# Nanobody variants against a bacterial DUF2007 domain-containing protein

A leucine on one of the target's helices gave this site its character: together with nearby alanines, it formed a nonpolar patch bordered by acidic side chains. The target was a bacterial DUF2007 domain-containing protein, and the binder was a nanobody.

Target sequence: MRREDAFFGDQELVLIYIGKRLSESKAVEKLLDEAGLDYLVEPDRYRGGVLFIRELIGAFFYVTEENADTARELLRAAKHAVYVPGGQAAR

Starting nanobody: QWQLVESGGGLVQAGGSLRLSCTASGFTVGDVLMGWYRQTAGNEREWVAFINSEGKTYYADSVKGRFTISRDNAKNTVYLQMNSLKPEDTAVYYCAALDVDKGRFSWGQGTPVTVSS

Here is the predicted structure of the unmutated complex.
């Protein structure tokens, strides 16, 4: 379920996905909702482009630290690129 | 048509064990993400465990070390072995399979588990 920041209180949130297209972001929301996982979505800037370094706007998806591995596995199984700190997206 | 049928639920004393079964038809359990969820009255469904197509397993913190998800491909069945049961494990348990083509889970009807103190 998509939640507001206050829902999570003092819990640490971790980034699991950066939605760069509206259709893909909506698909990830639907999947997380169906799975019963709570998440926060915030617009934010990211550095993109192999040819040119740019700051782009994306939909940043956050879950609690406790739910991060589960959310990442769900997204991998659904063939979505996953954000992993200090590493690359899983295949 | 994907179908999931849970069995093995019932009444058990705290500290006891149960094994839940989920038999699938219309697809092969080894090809998709399979899982168990549970739901208590008045609450949203809570994730319990996943097993992916490669056999890797994931658990909610509340059940780690007590519950084990496993799979028998020959029987097209996924299991949840529940040990050291507590009253807070009382719920209806649902089997789930991720249907990637439809972008949603397929769900079973659920099997009730009651853990008495």
């Amino acid at each position: 379920m998509r939640r507001e920041d206050a829902f999570f209180g003092d819990q640490e949130l971790v980034l699991i996905y950066i939605g760069k297209r509206l259709s893909e972001s909506k698909a990830v929301e639907k999947l997380l909702d169906e799975a019963g996982l709570d998440y926060l979505v915030e617009p934010d800037r990211y550095r993109g482009g192999v040819l040119f370094i740019r700051e782009l706007i994306g939909a940043f998806f956050y879950v609690t630290e406790e739910n991060a591995d589960t959310a990442r596995e769900l997204l991998r199984a659904a063939k979505h690129a996953v954000y992993v700190p200090g590493g690359q997206a899983a295949r | 048509q994907w179908q999931l049928v849970e069995s093995g639920g019932g009444l058990v004393q705290a500290g006891g064990s149960l094994r839940l079964s989920c038999t699938a038809s219309g697809f092969t359990v080894g090809d998709v993400l399979m899982g168990w969820y549970r739901q208590t009255a008045g609450n949203e469904r809570e994730w319990v465990a996943f097993i992916n197509s490669e056999g890797k397993t994931y658990y909610a913190d509340s059940v780690k070390g007590r519950f084990t998800i496993s799979r028998d491909n020959a029987k097209n069945t996924v299991y949840l072995q529940m040990n050291s049961l507590k009253p807070e494990d009382t719920a209806v348990y649902y089997c789930a399979a991720l249907d990637v083509d439809k972008g949603r889970f397929s769900w079973g009807q659920g099997t009730p588990v009651t853990v008495s103190s």

All structures and binding changes described here were predicted by a computational model, and none was observed in an experiment. Residues are numbered sequentially along each chain, without an antibody numbering scheme.

In the starting design, that leucine, target Leu74, lay against binder Leu33 of CDR1 and Phe105 of CDR3. Binder Leu98 covered target Ala77 and Ala78, while binder Trp47 and Phe50 rested on target Thr70. Hydrogen bonds ran from binder Asn52 and Tyr58 to target Glu73, from binder Trp107 to target Glu34, and from binder Tyr37 to the backbone of target Ala35. Each variant added one mutation to the current lead, the best design up to that point.

## Methionine in place of Val100

Methionine in place of Val100, in CDR3, was scored, and the predicted verdict was a loss. Valine had rested against target Ala78, whereas the methionine variant could not be placed reliably on the target. The longer side chain may have lacked room.

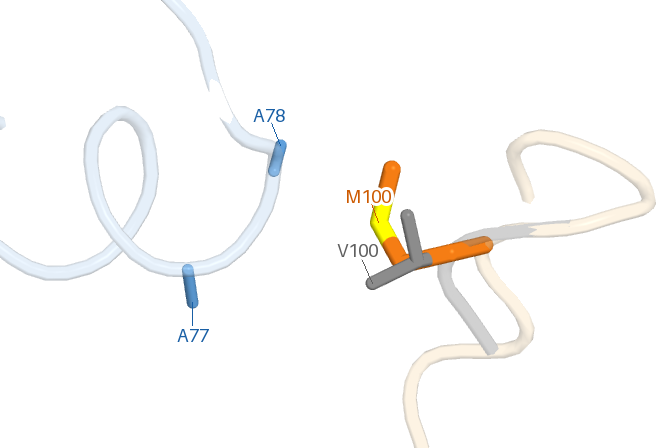
Methionine in place of Val100 near target Ala77 and Ala78, with the old side chain in gray, the new one in orange and target residues in blue. Only one of the repeated predictions is pictured each time, with dashes for its possible hydrogen bonds; the text goes by what most predictions agree on, which may be fewer bonds.

## Leucine in place of Val100

Leucine in place of Val100 was annotated as affinity-reducing in the prediction. It too gave no dependable bound structure to compare with valine's contact on target Ala78. Leucine and methionine are both nonpolar and larger than valine, which suggested that extra bulk was unwelcome.

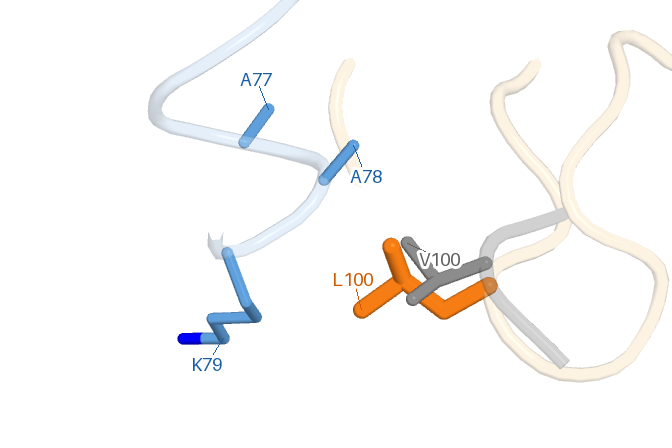
Leucine in place of Val100, with target Ala77, Ala78 and Lys79.

## Serine in place of Asn52

The variant with serine in place of Asn52, in CDR2, was set against the current lead, and its predicted binding was superior. Asparagine had hydrogen-bonded to target Glu73; serine kept the contact without the bond, and binder Glu54 now lay near the same negative charge. Neither change would normally help, so the contacts did not explain the gain. Ser52 was carried forward.

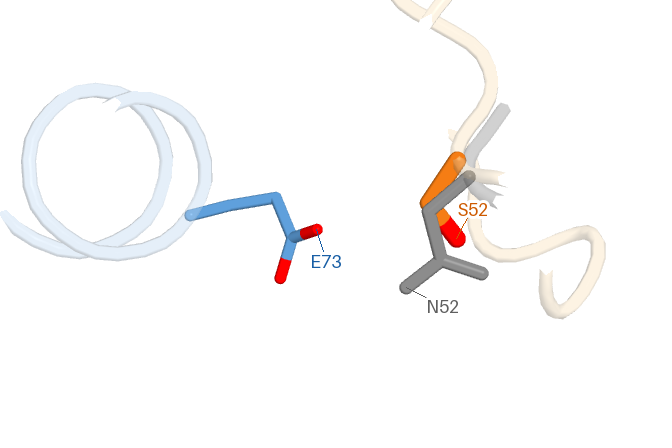
Serine in place of Asn52, with target Glu73.

## Tyrosine in place of Arg104

With tyrosine in place of Arg104, in CDR3, computed affinity went down. Arginine had only grazed target Glu34, while tyrosine lay against both Lys30 and Glu34. Binder Leu33 gained contact with target Glu73, but binder Val100 lost target Ala78. The added ring may not have compensated for removing a positive charge near an acidic residue.

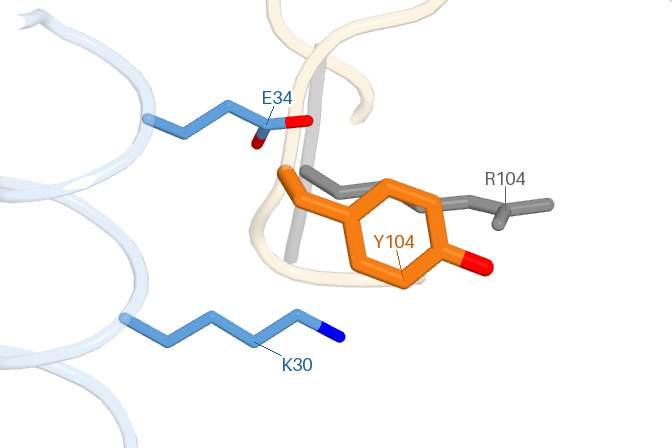
Tyrosine in place of Arg104, with target Lys30 and Glu34.

## Alanine in place of Val100

Scoring alanine in place of Val100 returned a predicted gain. Where valine had sat against target Ala78, alanine only brushed Ala77, Ala78 and Lys79. Elsewhere, binder Glu44 formed a salt bridge with target Arg3 while approaching the like-charged target Asp38, and binder Ser52 left target Glu73. Taken with methionine and leucine, the result suggested that a small side chain let this loop settle more easily. Ala100 joined Ser52 in the current lead.

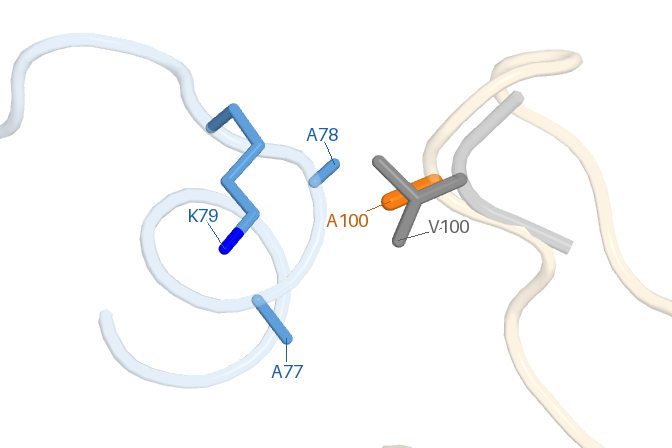
Alanine in place of Val100, with target Ala77, Ala78 and Lys79.

## Tyrosine in place of Arg104, alongside Ala100

Tyrosine in place of Arg104, now on the Ala100 background, was predicted to be strongly affinity-reducing. Arginine's light touch on target Glu34 gave way to a contact with Lys30 alone. Binder Ala100 settled onto target Ala78, but binder Trp107 lost its hydrogen bond to target Glu34, which may explain why the penalty was larger this time.

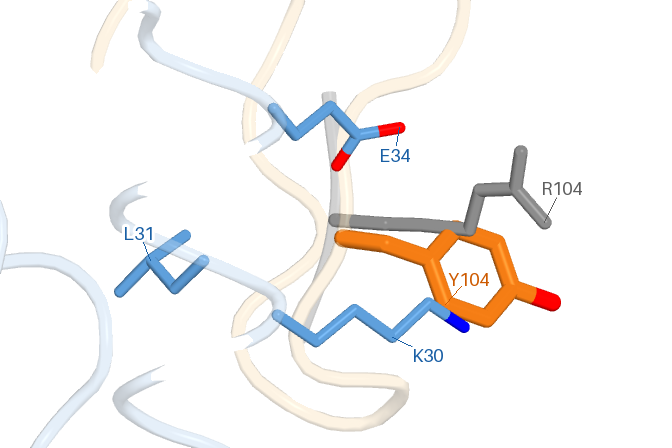
Tyrosine in place of Arg104, with target Lys30, Leu31 and Glu34.

## Valine in place of Leu33

Compared with the current lead, the variant with valine in place of Leu33 had inferior modelled binding. This CDR1 leucine had lain against target Glu73, Leu74 and Ala77, which the shorter valine scarcely reached. Binder Ser52 regained target Glu73, but binder Leu98 lost target Ala78 and binder Trp107 lost its bond to target Glu34. Leucine's reach appeared to matter for covering the nonpolar patch.

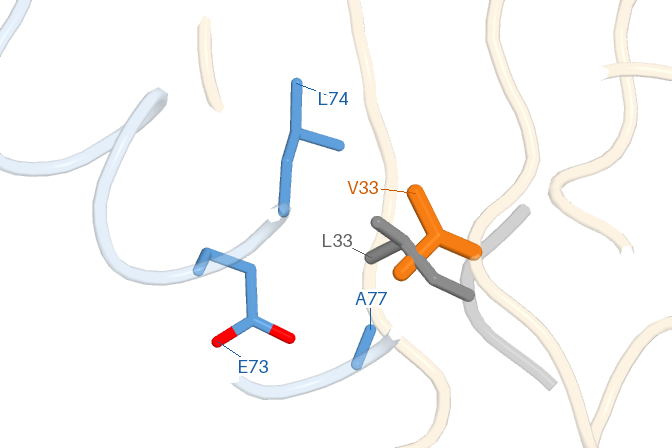
Valine in place of Leu33, with target Glu73, Leu74 and Ala77.

## Tryptophan in place of Leu98

With tryptophan in place of Leu98, in CDR3, predicted affinity fell sharply. Leucine had fitted against target Ala77 and Ala78, and the variant yielded no trustworthy complex. Alanines let a partner come close to the helix backbone, probably leaving little space for an indole ring.

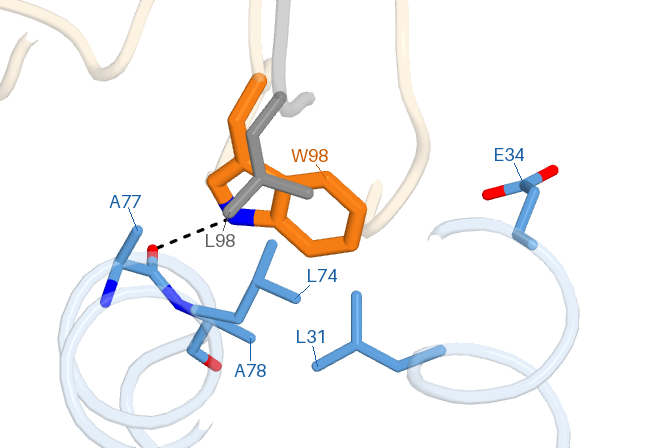
Tryptophan in place of Leu98, with target Leu31, Glu34, Leu74, Ala77 and Ala78.

## Arginine in place of Tyr58

Arginine in place of Tyr58, in CDR2, was scored as a large predicted loss. Arginine kept tyrosine's contacts with target Asp69 and Glu73 but lacked its hydrogen bond to Glu73. Binder Phe50 also lost target Leu74, and binder Glu54 moved away from target Glu73. No salt bridge appeared despite the acidic surroundings, so a well-placed ring and hydroxyl seemed to count for more than opposite charge.

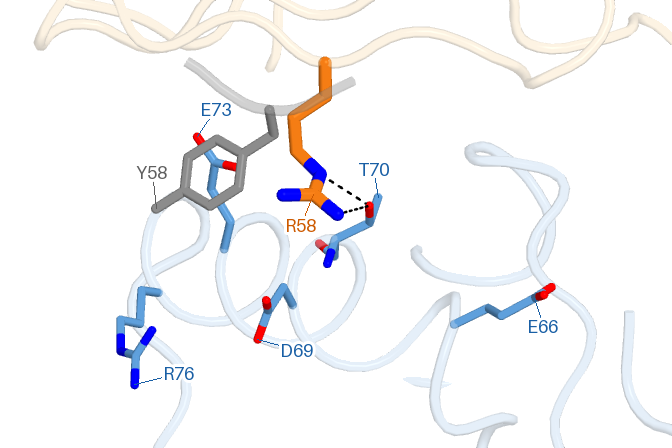
Arginine in place of Tyr58, with target Glu66, Asp69, Thr70, Glu73 and Arg76.

## Tyrosine in place of Phe105

The computed annotation for tyrosine in place of Phe105 was strongly affinity-reducing. This CDR3 phenylalanine had nestled against target Glu34, Ala35 and Leu74, with a backbone hydrogen bond to Glu34. Adding a hydroxyl left the binding geometry uncertain, perhaps because the spot had neither room nor a polar partner for it.

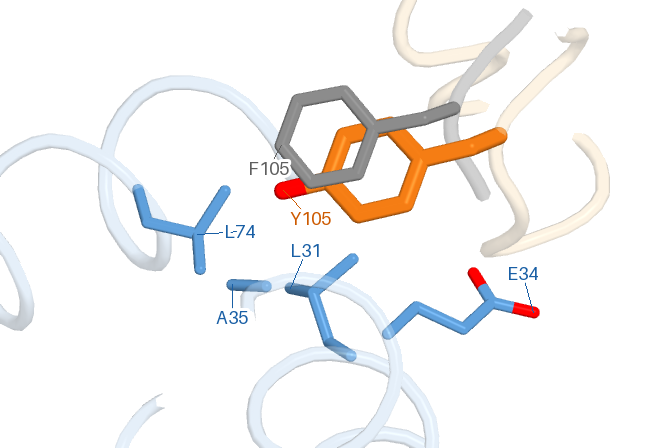
Tyrosine in place of Phe105, with target Leu31, Glu34, Ala35 and Leu74.

## Methionine in place of Leu98

The variant with methionine in place of Leu98 was far inferior to the current lead in predicted binding. No reliable arrangement emerged to replace leucine's fit on target Ala77 and Ala78. Methionine is close to leucine in size, so this result and the tryptophan one pointed to a need for leucine's compact, branched shape.

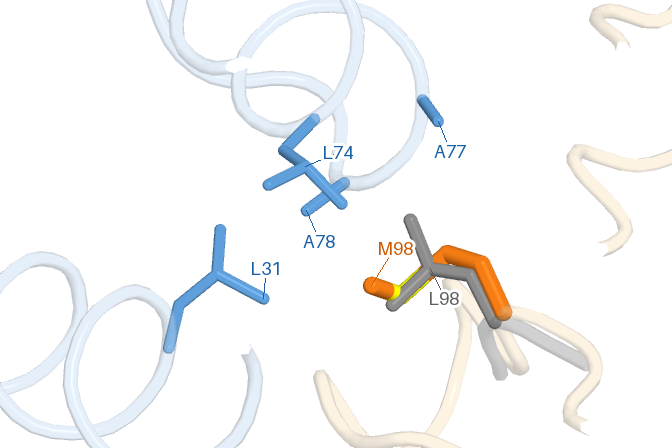
Methionine in place of Leu98, with target Leu31, Leu74, Ala77 and Ala78.

## Histidine in place of Phe105

With histidine in place of Phe105, expected affinity dropped steeply. The model could not settle on a complex, leaving the fate of the contacts with target Glu34, Ala35 and Leu74 unknown. As with tyrosine, a more polar ring seemed a poor substitute beside the target's leucine.

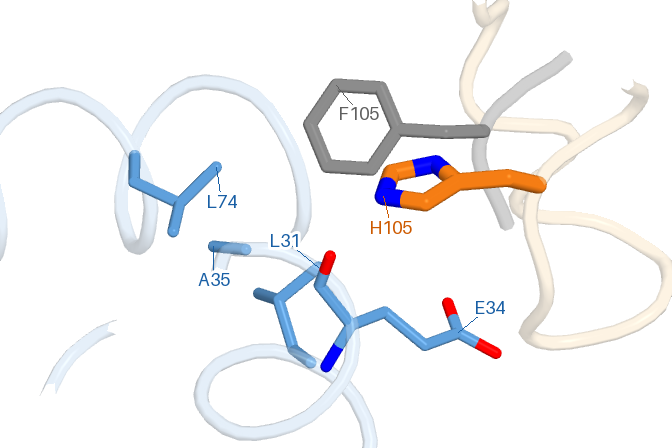
Histidine in place of Phe105, with target Leu31, Glu34, Ala35 and Leu74.

## Isoleucine in place of Phe50

Isoleucine in place of Phe50, in CDR2, was scored, and the predicted verdict was neutral. The position kept target Thr70 and exchanged Leu74 for Glu73. Binder Trp47 gained a contact with target Leu37 and a hydrogen bond to target Asn67, and binder Ser52 met target Glu73, while binder Tyr37 lost its bond to the backbone of target Ala35. These shifts may have cancelled out, and the current lead kept Phe50.

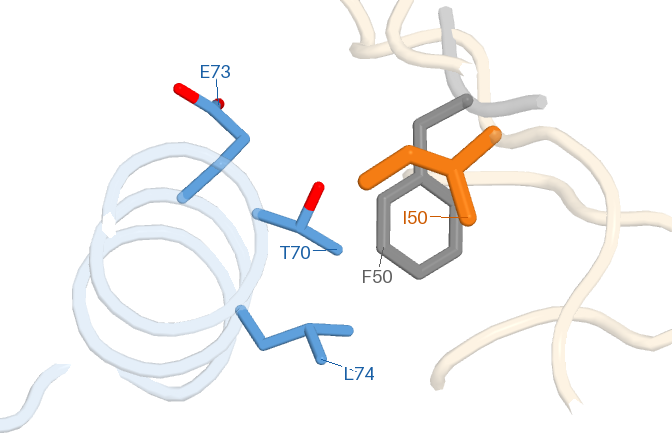
Isoleucine in place of Phe50, with target Thr70, Glu73 and Leu74.

## Asparagine in place of Tyr58

Asparagine in place of Tyr58 was modelled as affinity-reducing. It made a hydrogen bond to target Asp69, but gave up the ring's packing across Asp69 and Glu73 and the bond to Glu73. Binder Glu44 also parted from target Arg3 and Asp38. A small polar group apparently could not make up for the surface that tyrosine covered.

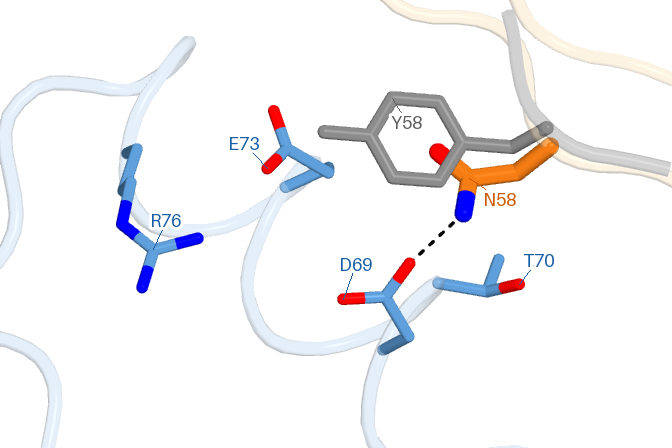
Asparagine in place of Tyr58, with target Asp69, Thr70, Glu73 and Arg76.

## Tryptophan in place of Arg104

Set against the current lead, the variant with tryptophan in place of Arg104 showed far inferior computed binding. Arginine had made only glancing contact with target Glu34, yet the variant had no convincing placement. As with tyrosine, lost charge or aromatic bulk could have been responsible, and the contacts did not distinguish between them.

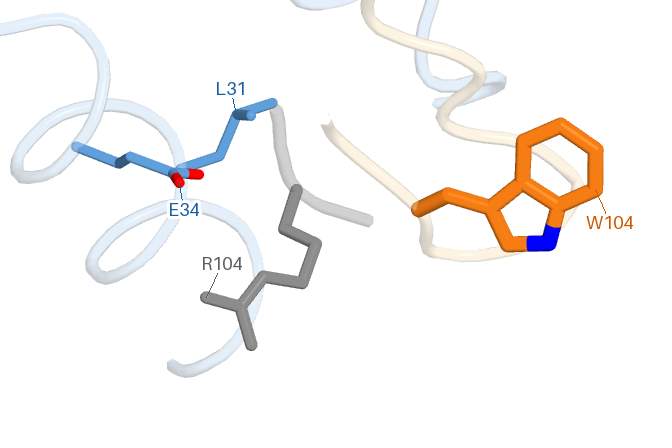
Tryptophan in place of Arg104, laid onto the earlier design's pose, with target Leu31 and Glu34.

## Asparagine in place of Gly103

With asparagine in place of Gly103, in CDR3, predicted affinity went up. Glycine had merely skimmed target Leu31. Asparagine lay against target Ala27 and hydrogen-bonded to its backbone and to target His80. Binder Leu98 gained target Leu74 and binder Ala100 gained target Ala78, although binder Glu44 left target Arg3 and Asp38. The amide, able to donate and accept hydrogen bonds, probably anchored the loop at the edge of the patch. Asn103 was carried forward.

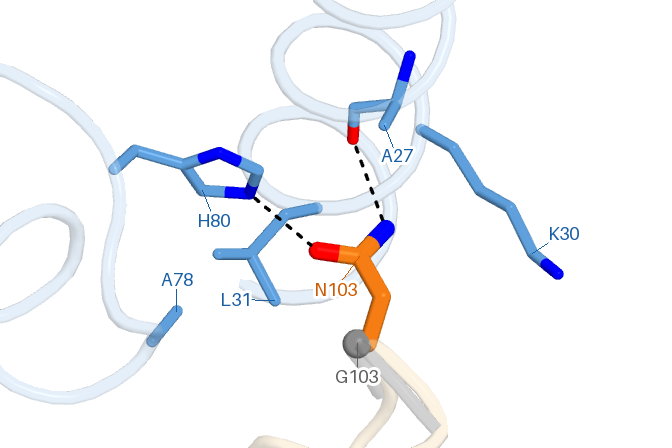
Asparagine in place of Gly103, with target Ala27, Lys30, Leu31, Ala78 and His80.

## Arginine in place of Leu33

The verdict on arginine in place of Leu33 was a large predicted loss. Leucine had covered target Leu74 and Ala77, and the mutation left no well-defined complex. Burying a long, charged side chain on that nonpolar surface was probably costly, even with target Glu73 nearby.

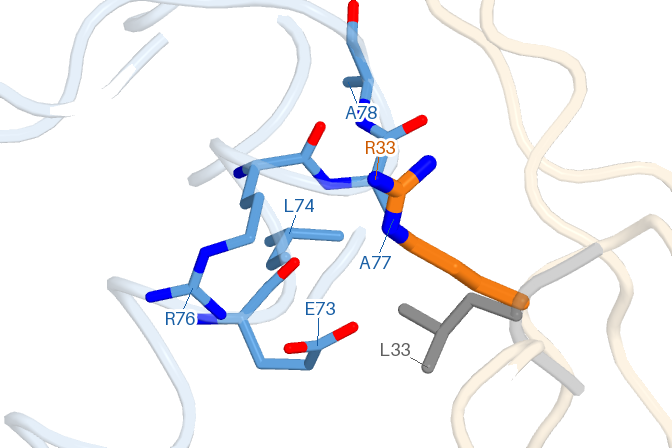
Arginine in place of Leu33, laid onto the earlier design's pose, with target Glu73, Leu74, Arg76, Ala77 and Ala78.

## Lysine in place of Phe105

Lysine in place of Phe105 was annotated as strongly affinity-reducing in the model. The ring that had spanned target Glu34, Ala35 and Leu74 was gone, and no credible binding mode emerged. Any attraction to Glu34 seemed insufficient to replace that nonpolar fit.

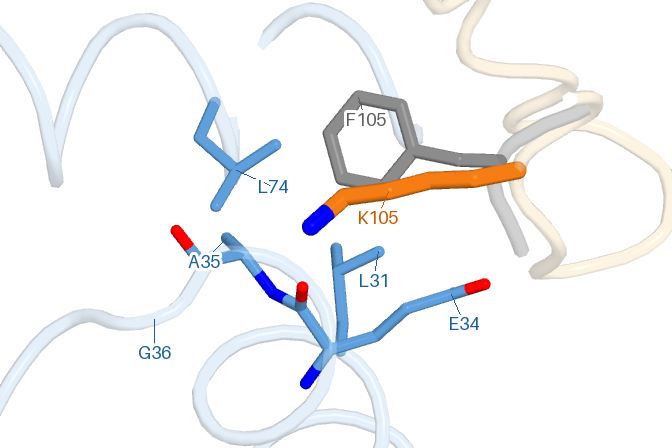
Lysine in place of Phe105, laid onto the earlier design's pose, with target Leu31, Glu34, Ala35, Gly36 and Leu74.

## Proline in place of Tyr58

The variant with proline in place of Tyr58 was compared with the current lead, and its predicted binding was far inferior. Proline touched target Thr70 instead of Asp69 and Glu73, and the hydrogen bond disappeared. Binder Lys56 formed a salt bridge with target Glu73 but approached the like-charged target Arg76, and binder Leu98 lost target Leu74. Besides removing tyrosine's contacts, proline may have strained the backbone.

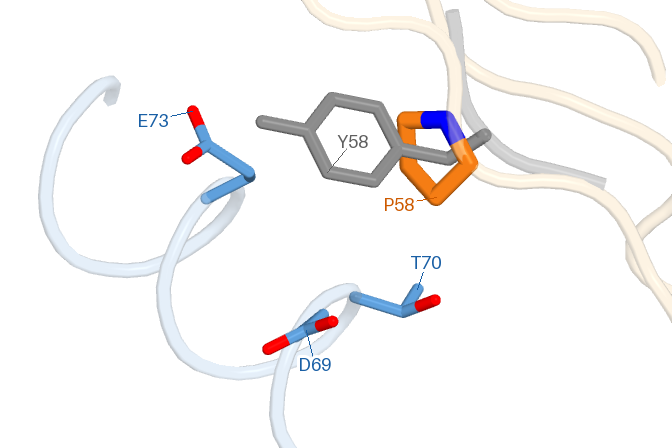
Proline in place of Tyr58, with target Asp69, Thr70 and Glu73.

## The final design

The best design combined serine in place of Asn52, alanine in place of Val100 and asparagine in place of Gly103. Its predicted binding was far better than that of the starting nanobody, and its interface was modelled with confidence.

Final nanobody: QWQLVESGGGLVQAGGSLRLSCTASGFTVGDVLMGWYRQTAGNEREWVAFISSEGKTYYADSVKGRFTISRDNAKNTVYLQMNSLKPEDTAVYYCAALDADKNRFSWGQGTPVTVSS

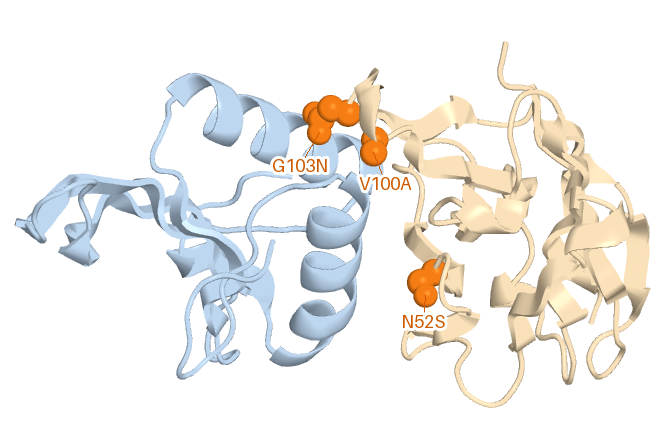
The whole final complex, with the target in pale blue, the binder in pale orange and the side chains that differ from the start as orange spheres.

## What the predictions favored

The predictions favored closely fitted nonpolar side chains over target Leu74, Ala35, Ala77 and Ala78. Binder Leu33, Leu98 and Phe105 supplied them, and every replacement tried, even a conservative one, lowered predicted affinity. Binder position 50 was more forgiving, accepting isoleucine about as well as phenylalanine.

At the acidic border, the model preferred tyrosine at binder position 58, lying across target Asp69 and Glu73 and bonding to the latter. Binder Tyr37 and Trp107 kept their framework hydrogen bonds in the final design, though neither was mutated. Binder position 103 did better with an amide that reached target Ala27 and His80, position 100 with a small alanine, and position 52 with serine, for reasons the contacts left unclear.

On the binder, the predictions argued against larger side chains at 100, aromatics in place of Arg104, polar groups at 105, and positive charges at 33, 58 or 105, however close the target's acidic residues lay.